The surface of bacterial 3-dehydroquinate dehydratase covered by the binder was mainly one exposed face of a helix, where small and hydrophobic residues lie between charged side chains. The binder was a helical miniprotein of 91 residues. All structures and binding outcomes described here came from computation, not from experiment.

Target sequence: MKILVVNGPNLNLLGTREPEIYGTVSMEELKGMIAGRALQIGAEVEFFQSNQEGEIIDFIHRYRDADGMIINPAALTHTSFAIRDAISAVDMTAVEVHLSNIHSREEFRRISLIAPVCIGQISGFGIGSYFLGLEALVNHLGKGNTPGVGNV

Starting binder sequence: MIEDMSEEEFEKEVKKWAERMKKRLKEKVEEAKEEYGEGSEEYEAAEFMYNKFLNLDEKTLKRTFRVFPNKPKWLFGFLKMLYFEYKKENQ

Co-folded model of the target and the binder:
């Protein structure tokens, strides 16, 4: 099972969120956490980050054969019909994630153009949003694969 | 490249990598002791990570090496995650 983990603009600078007690978690450390969790549940991950909308779109097209995607589109959440359309065009099973609760902010930040083509959105749990997204995605994909899934 | 290695070469590289990671994790324990003290959460985390890595069996160690392509920060991230899970389960 291959899962994409896509991060939008400025997320390459991750490292200033508070873990409450032992300091910051860098992007490289976060990648290790996600890859390690995926290993535990039998998934492989491919990471990508870009500040450019077009590079994100090209990555989605290139890896269209992946089983699913976790995407944190950052600011592109509220502006990118192009990423929305890319997800839909390749039938990518996606979970949208955010570190902070975007719904508690300015009115223009309450709308996600990406969420309607995702199976769900997880917002406001810090780096935990990625782990919850991974669990939700893998669970969703497992339900779809089992012939006896009549109890869903 | 890992993909081009014979099994004997792969096992040698895993052992070399494991010794480097043990050394780096031990250094993190000493750094946490000096900066925060032995009673700190930071020291407890560093000790946990070091001991967790020491107790990996050979099969798990090989898989860890394959998944973390010689990136120490990825390994440290994974070990930190295990510490947080341990703390949640024991509180």
């Amino acid at each position: 099972m291959k899962i994409l983990v896509v991060n939008g603009p400025n997320l390459n600078l991750l490292g200033t969120r508070e873990p409450e007690i032992y300091g910051t978690v860098s992007m490289e450390e976060l990648k290790g956490m996600i890859a390690g969790r995926a290993l535990q549940i039998g998934a492989e991950v491919e990471f990508f980050q870009s500040n450019q909308e077009g590079e994100i779109i090209d990555f989605i097209h290139r890896y269209r054969d992946a089983d699913g995607m976790i995407i944190n589109p950052a600011a592109l959440t509220h502006t990118s019909f192009a990423i929305r359309d890319a997800i839909s065009a390749v039938d990518m099973t996606a979970v949208e994630v955010h570190l902070s609760n975007i719904h508690s902010r300015e009115e223009f930040r309450r709308i996600s153009l990406i969420a309607p083509v995702c199976i769900g959105q997880i917002s406001g749990f810090g780096i935990g949003s990625y782990f919850l997204g991974l669990e939700a995605l893998v669970n969703h994909l497992g339900k779809g694969n089992t012939p006896g899934v009549g109890n869903v | 490249m890992i993909e081009d290695m014979s099994e004997e070469e792969f096992e040698k590289e895993v052992k070399k990598w494991a010794e480097r990671m043990k050394k780096r994790l031990k250094e993190k324990v000493e750094e946490a002791k000096e900066e925060y003290g032995e009673g700190s959460e930071e020291y407890e985390a560093a000790e946990f990570m070091y001991n967790k890595f020491l107790n990996l069996d050979e099969k798990t160690l090989k898989r860890t090496f394959r998944v973390f392509p010689n990136k120490p920060k990825w390994l440290f991230g994974f070990l930190k995650m295990l510490y947080f899970e341990y703390k949640k389960e024991n509180q």

In the starting model, the binder's fourth helix made most of the contacts. Its Trp74 hydrogen-bonded to target Glu28, Phe78 and Met81 lay against the target helix, and Lys80 and Glu85 formed salt bridges with target Glu29 and Arg37, respectively. Each design introduced one mutation into the binder and was compared with the template, the best sequence up to that point.

## Glu42 to Arg

Introducing Glu42 to Arg was predicted to leave binding intact. Glu42, on the second helix, had rested against target Tyr22. Arginine kept this contact, met Glu20 and hydrogen-bonded to the target backbone from Pro19 to Ile21, while binder Phe78 lost touch with target Gln40. The new bonds brought no net advantage, and the template was unchanged.

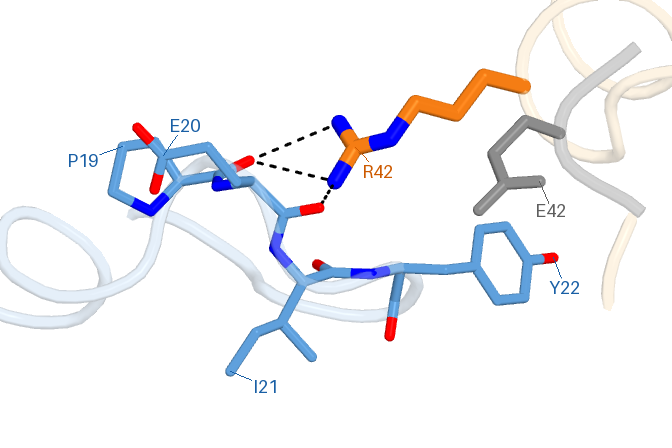
Glu42 to Arg beside target Pro19, Glu20, Ile21 and Tyr22, with the old side chain gray, the new one orange and target residues blue. Dashes in these pictures mark polar contacts in a single prediction; only those that persist from model to model count as bonds in the text.

## Phe68 to Ala

The computed outcome of Phe68 to Ala was a large loss in target engagement. The ring, on the third helix, had only grazed target Gly32, Ala35 and Gly36, yet without it the binder could not be placed reliably. It may have filled space over these small residues or braced the binder's own helices.

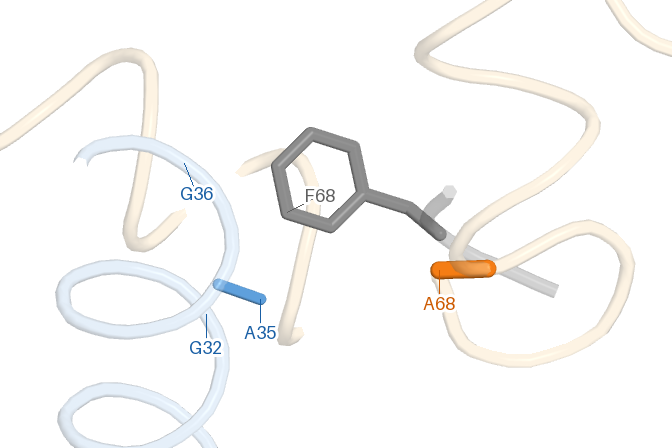
Phe68 to Ala beside target Gly32, Ala35 and Gly36.

## Glu85 to Leu

Predicted binding deteriorated after Glu85 to Leu. The salt bridge to target Arg37 disappeared, leucine found no lasting partner, and binder Met81 also lost contact with Arg37. An uncharged side chain apparently could not replace the carboxylate.

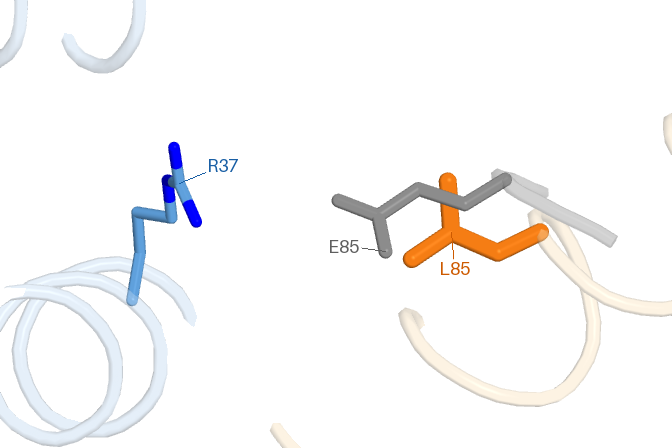
Glu85 to Leu beside target Arg37.

## Phe84 to Leu

The binder with Phe84 to Leu matched the template in predicted binding. Phenylalanine, on the fourth helix, had made no persistent target contact, whereas leucine reached target Glu20 and Ile21. This peripheral contact seemed to add little, and the mutation was not kept.

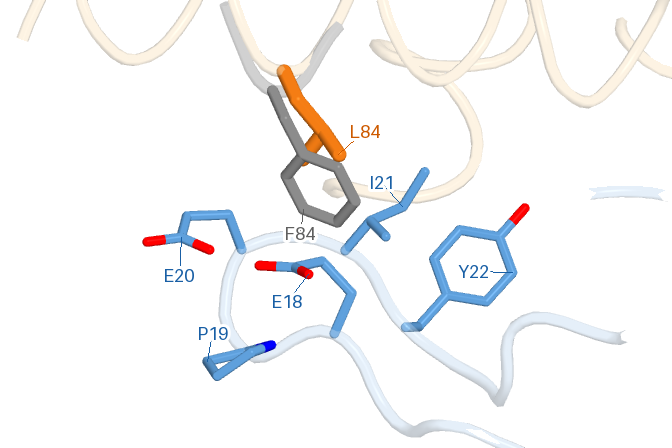
Phe84 to Leu near target residues Glu18 to Tyr22.

## Phe68 to Arg

Introducing Phe68 to Arg was predicted to lower binding sharply. The ring's light contacts with target Gly32, Ala35 and Gly36 gave way to an uncertain binding arrangement. Arginine is long but flexible and charged, probably a poor substitute for a flat hydrophobic group over this patch.

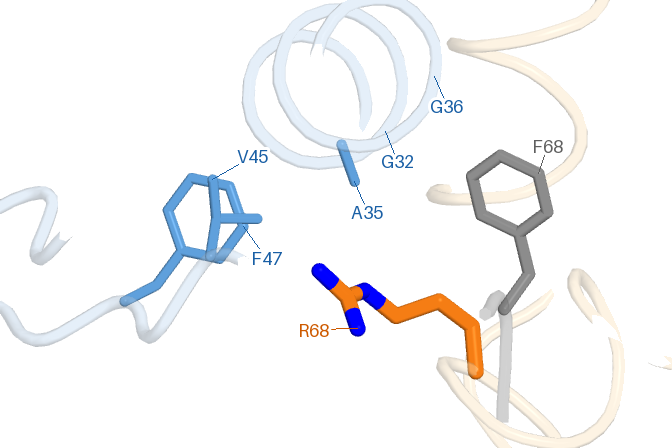
Phe68 to Arg near target Gly32, Ala35, Gly36, Val45 and Phe47.

## Phe84 to Tyr

Phe84 to Tyr produced essentially no change in modelled engagement. Unlike phenylalanine, tyrosine settled against target Tyr22, but binder Glu42 lost its contact with that residue. One contact was in effect exchanged for another, and Phe84 was retained.

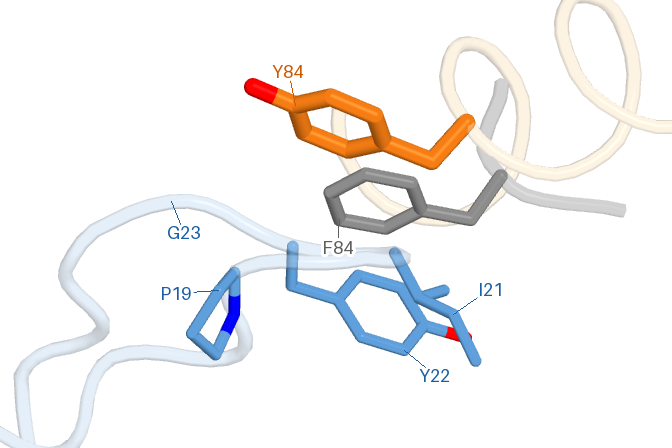
Phe84 to Tyr near target Pro19, Ile21, Tyr22 and Gly23.

## Gly77 to Ala

Predicted binding improved greatly after Gly77 to Ala. Glycine, within the fourth helix, had scarcely reached target Glu29 and Met33. Alanine sat against Glu29, and binder Phe68 gained firmer contact with target Gly36. The gain came despite the loss of the Lys80 salt bridge to target Glu29, the Glu42 contact with target Tyr22 and the close packing of Trp74 against target Glu28.

The added methyl group plausibly filled a small gap, and because alanine favors helices far more than glycine does, it may also have steadied the main binding helix. This design became the template.

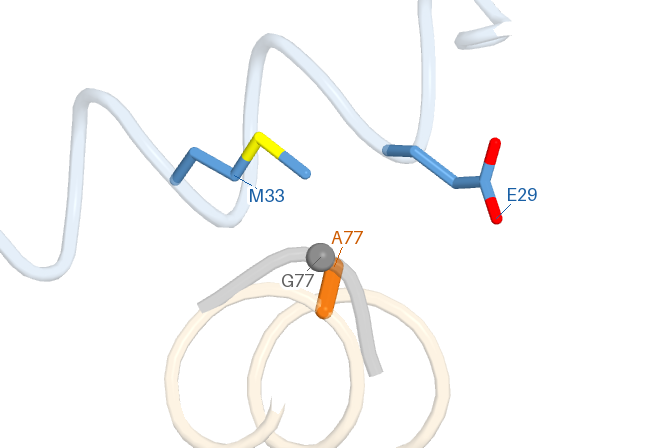
Gly77 to Ala beside target Glu29 and Met33.

## Tyr86 to His

The binder with Tyr86 to His was predicted to perform about as well as the new template. Neither ring engaged the target consistently from this position on the fourth helix, and tyrosine was retained.

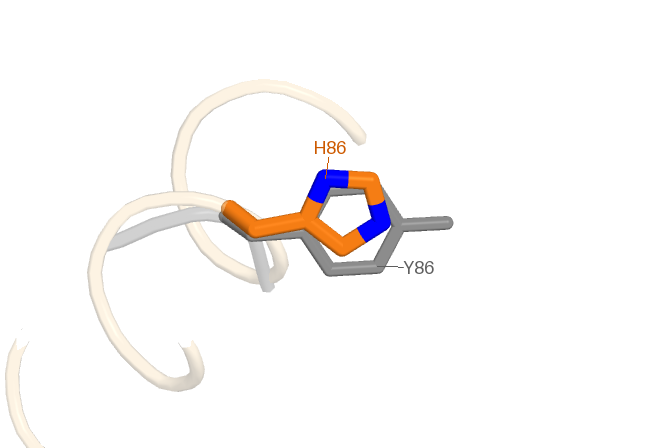
Tyr86 to His, with no target residue close enough to be drawn.

## Val67 to Leu

Introducing Val67 to Leu was predicted to weaken binding severely. In the template, this third-helix valine touched target Ala35 and Leu39. Leucine kept only Leu39, and neighboring Phe68 came away from target Gly36. Although both side chains are hydrophobic, the longer one may have held the helix off a closely fitting surface.

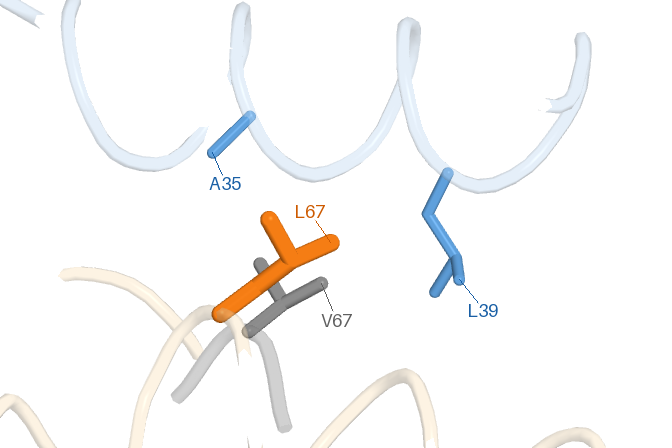
Val67 to Leu beside target Ala35 and Leu39.

## Glu85 to Lys

The modelled outcome of Glu85 to Lys was a loss in engagement. A positive charge now stood near target Arg37 in place of the salt bridge. Together with the leucine result, this suggested that the position benefited specifically from a negative charge.

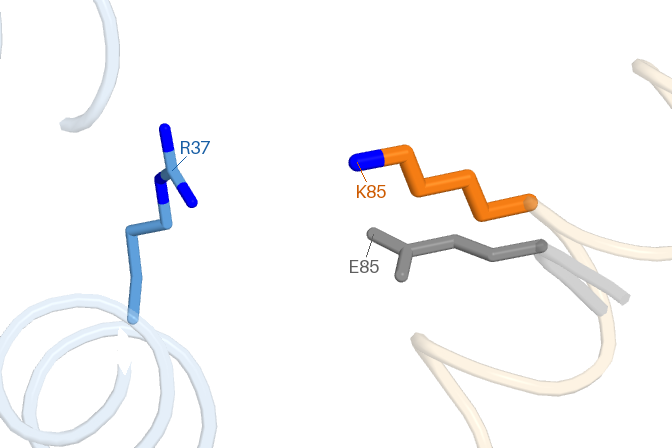
Glu85 to Lys beside target Arg37.

## Pro69 to Leu

Predicted binding improved after Pro69 to Leu. The position lay in the loop between the third and fourth helices, and neither residue made sustained target contact, so the contacts did not explain the gain. Releasing proline's backbone constraint may have helped the flanking helices settle. This design, which also carried Ala77, became the template.

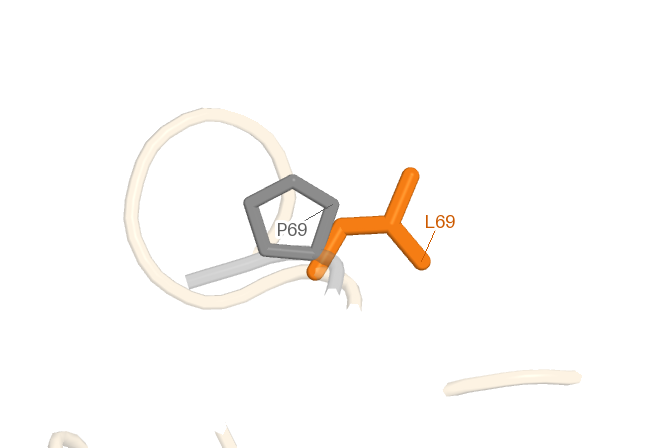
Pro69 to Leu, with no target residue close enough to be drawn.

## Thr60 to Leu

The binder with Thr60 to Leu was on a par with the template in computed binding. This third-helix position had no stable hold on the target with either a polar or a hydrophobic side chain, and threonine stayed.

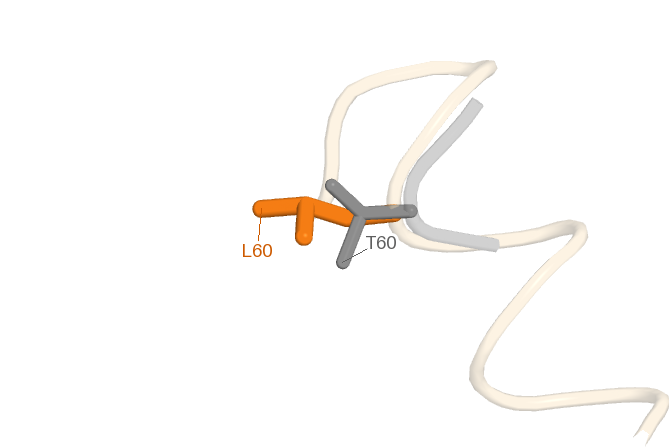
Thr60 to Leu, with no target residue close enough to be drawn.

## Val14 to Ala

Introducing Val14 to Ala was expected to leave binding intact. The residue lay on the first helix, away from the interface, and shortening it neither made nor broke a target contact. The template was unchanged.

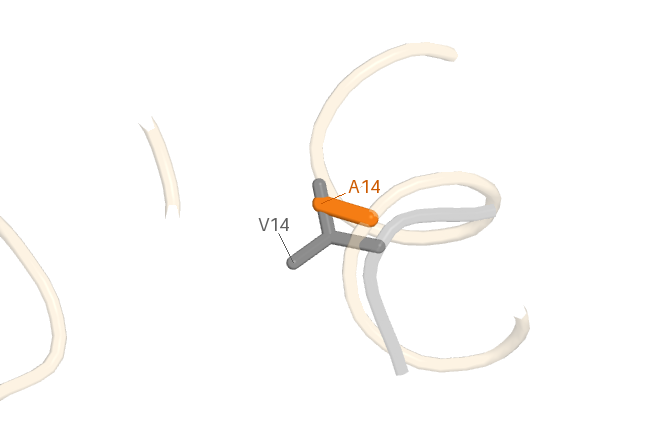
Val14 to Ala, with no target residue close enough to be drawn.

## Phe68 to Ile

For Phe68 to Ile, the predicted outcome was a large loss. The template's ring lay against target Gly36, whereas the isoleucine design had no dependable placement on the target. Hydrophobicity alone thus seemed insufficient, perhaps because a branched side chain cannot cover a glycine as a flat ring does.

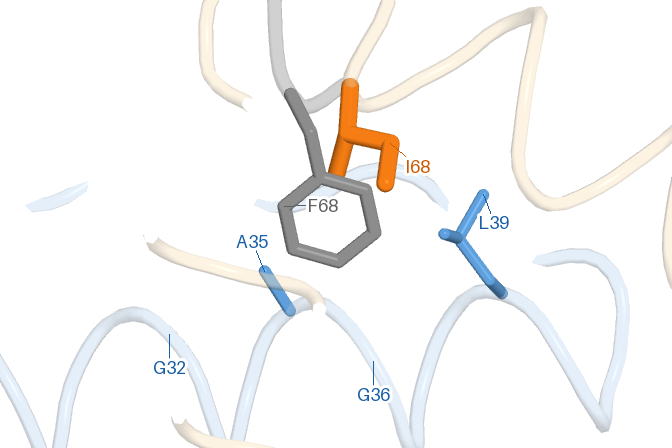
Phe68 to Ile near target Gly32, Ala35, Gly36 and Leu39.

## Thr64 to Phe

Modelled binding remained comparable after Thr64 to Phe. Threonine, on the third helix, had only brushed target Leu39. Phenylalanine made fuller contact there, but binder Phe68 lost its contact with target Gly36. The two effects may have cancelled, and the mutation was not carried forward.

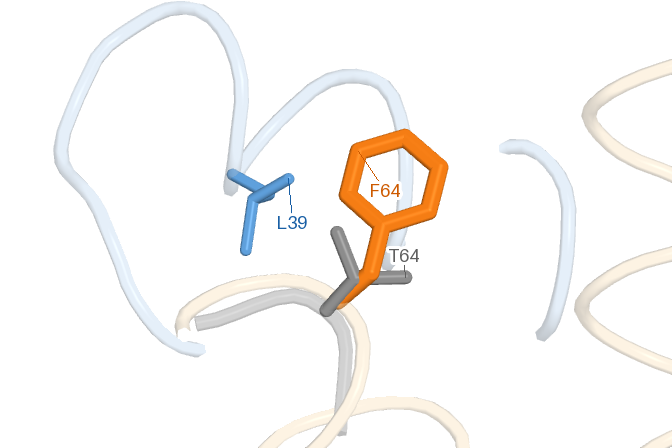
Thr64 to Phe beside target Leu39.

## Phe68 to Trp

The binder with Phe68 to Trp fell far short of the template in predicted binding. Tryptophan preserved the contact with target Gly36 and extended to Leu39, but binder Val67 was parted from target Ala35. The larger ring probably crowded the site. With alanine, arginine and isoleucine also faring badly, the position appeared to depend on both the size and the shape of phenylalanine.

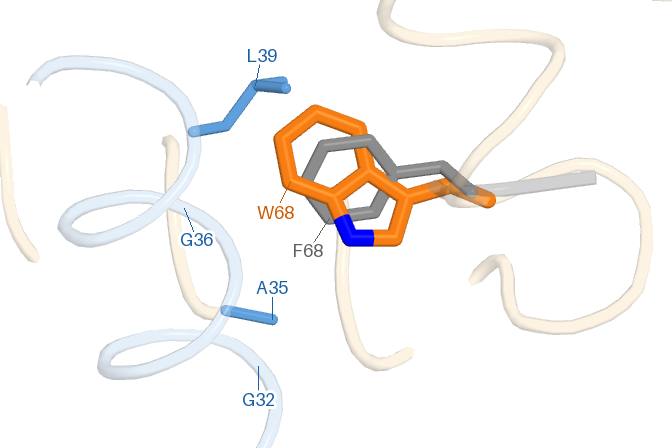
Phe68 to Trp near target Gly32, Ala35, Gly36 and Leu39.

## Arg63 to Lys

Introducing Arg63 to Lys was predicted to preserve binding. Both residues leaned on target Leu39 from the third helix, presumably through the aliphatic stretch that they share. Arginine was retained.

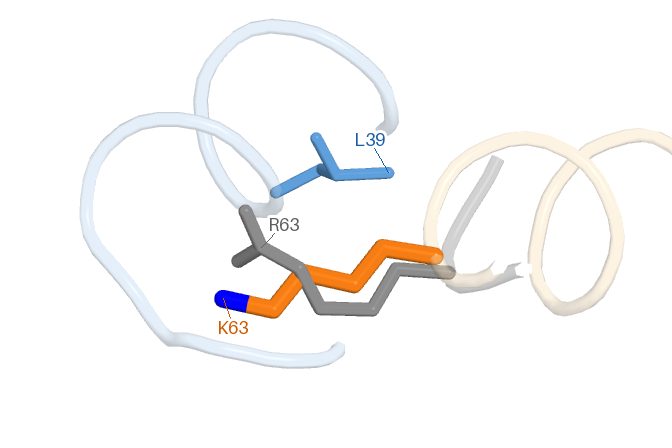
Arg63 to Lys beside target Leu39.

## Phe78 to Ser

The computed outcome of Phe78 to Ser was a severe loss of engagement. The ring had covered target Gly36 and Gln40, whereas serine only skimmed Gly32, Met33 and Gly36. Binder Met81 gained contact with target Arg37, but Val67 lost target Ala35. The small polar side chain probably left a hollow in the interface, and Phe78 was kept.

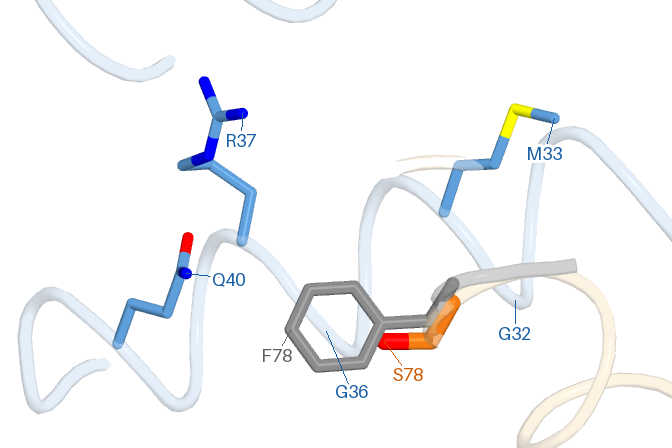
Phe78 to Ser near target Gly32, Met33, Gly36, Arg37 and Gln40.

## Requirements of the target surface

The best design combined Gly77 to Ala with Pro69 to Leu. It was predicted to bind far better than the starting sequence, and its interface was modelled with confidence.

Final binder sequence: MIEDMSEEEFEKEVKKWAERMKKRLKEKVEEAKEEYGEGSEEYEAAEFMYNKFLNLDEKTLKRTFRVFLNKPKWLFAFLKMLYFEYKKENQ

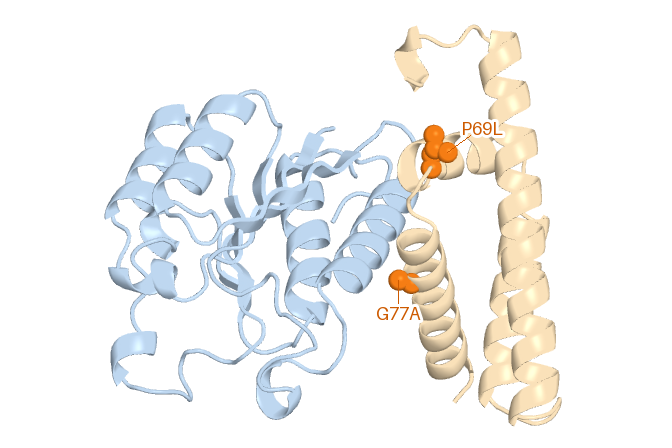
The final complex, with the target pale blue, the binder pale orange and the side chains that differ from the start shown as orange spheres.

The predictions favored close, largely hydrophobic coverage of the target helix from Glu28 to Gln40. Target Gly36, having no side chain, left room for the rings of binder Phe68 and Phe78, while compact Val67 fitted against target Ala35 and Leu39. Alanine was preferred to glycine at binder position 77, opposite target Glu29, and an acidic residue at position 85, opposite target Arg37. Either arginine or lysine served at position 63, and leucine was preferred to proline at loop position 69.

Binder Trp74 hydrogen-bonded to target Glu28 and lay over Lys31, Gly32, Ala35 and Phe47, and binder Met81 met target Met33 and Phe131. Both appeared to carry part of the interface, although neither was mutated.

The predictions argued against replacing Phe68, lengthening Val67, reducing Phe78 to a small polar residue, or facing target Arg37 with a hydrophobic or positive side chain at position 85. Extra contacts around target Pro19 to Tyr22, or added bulk against Leu39, offered no computed advantage.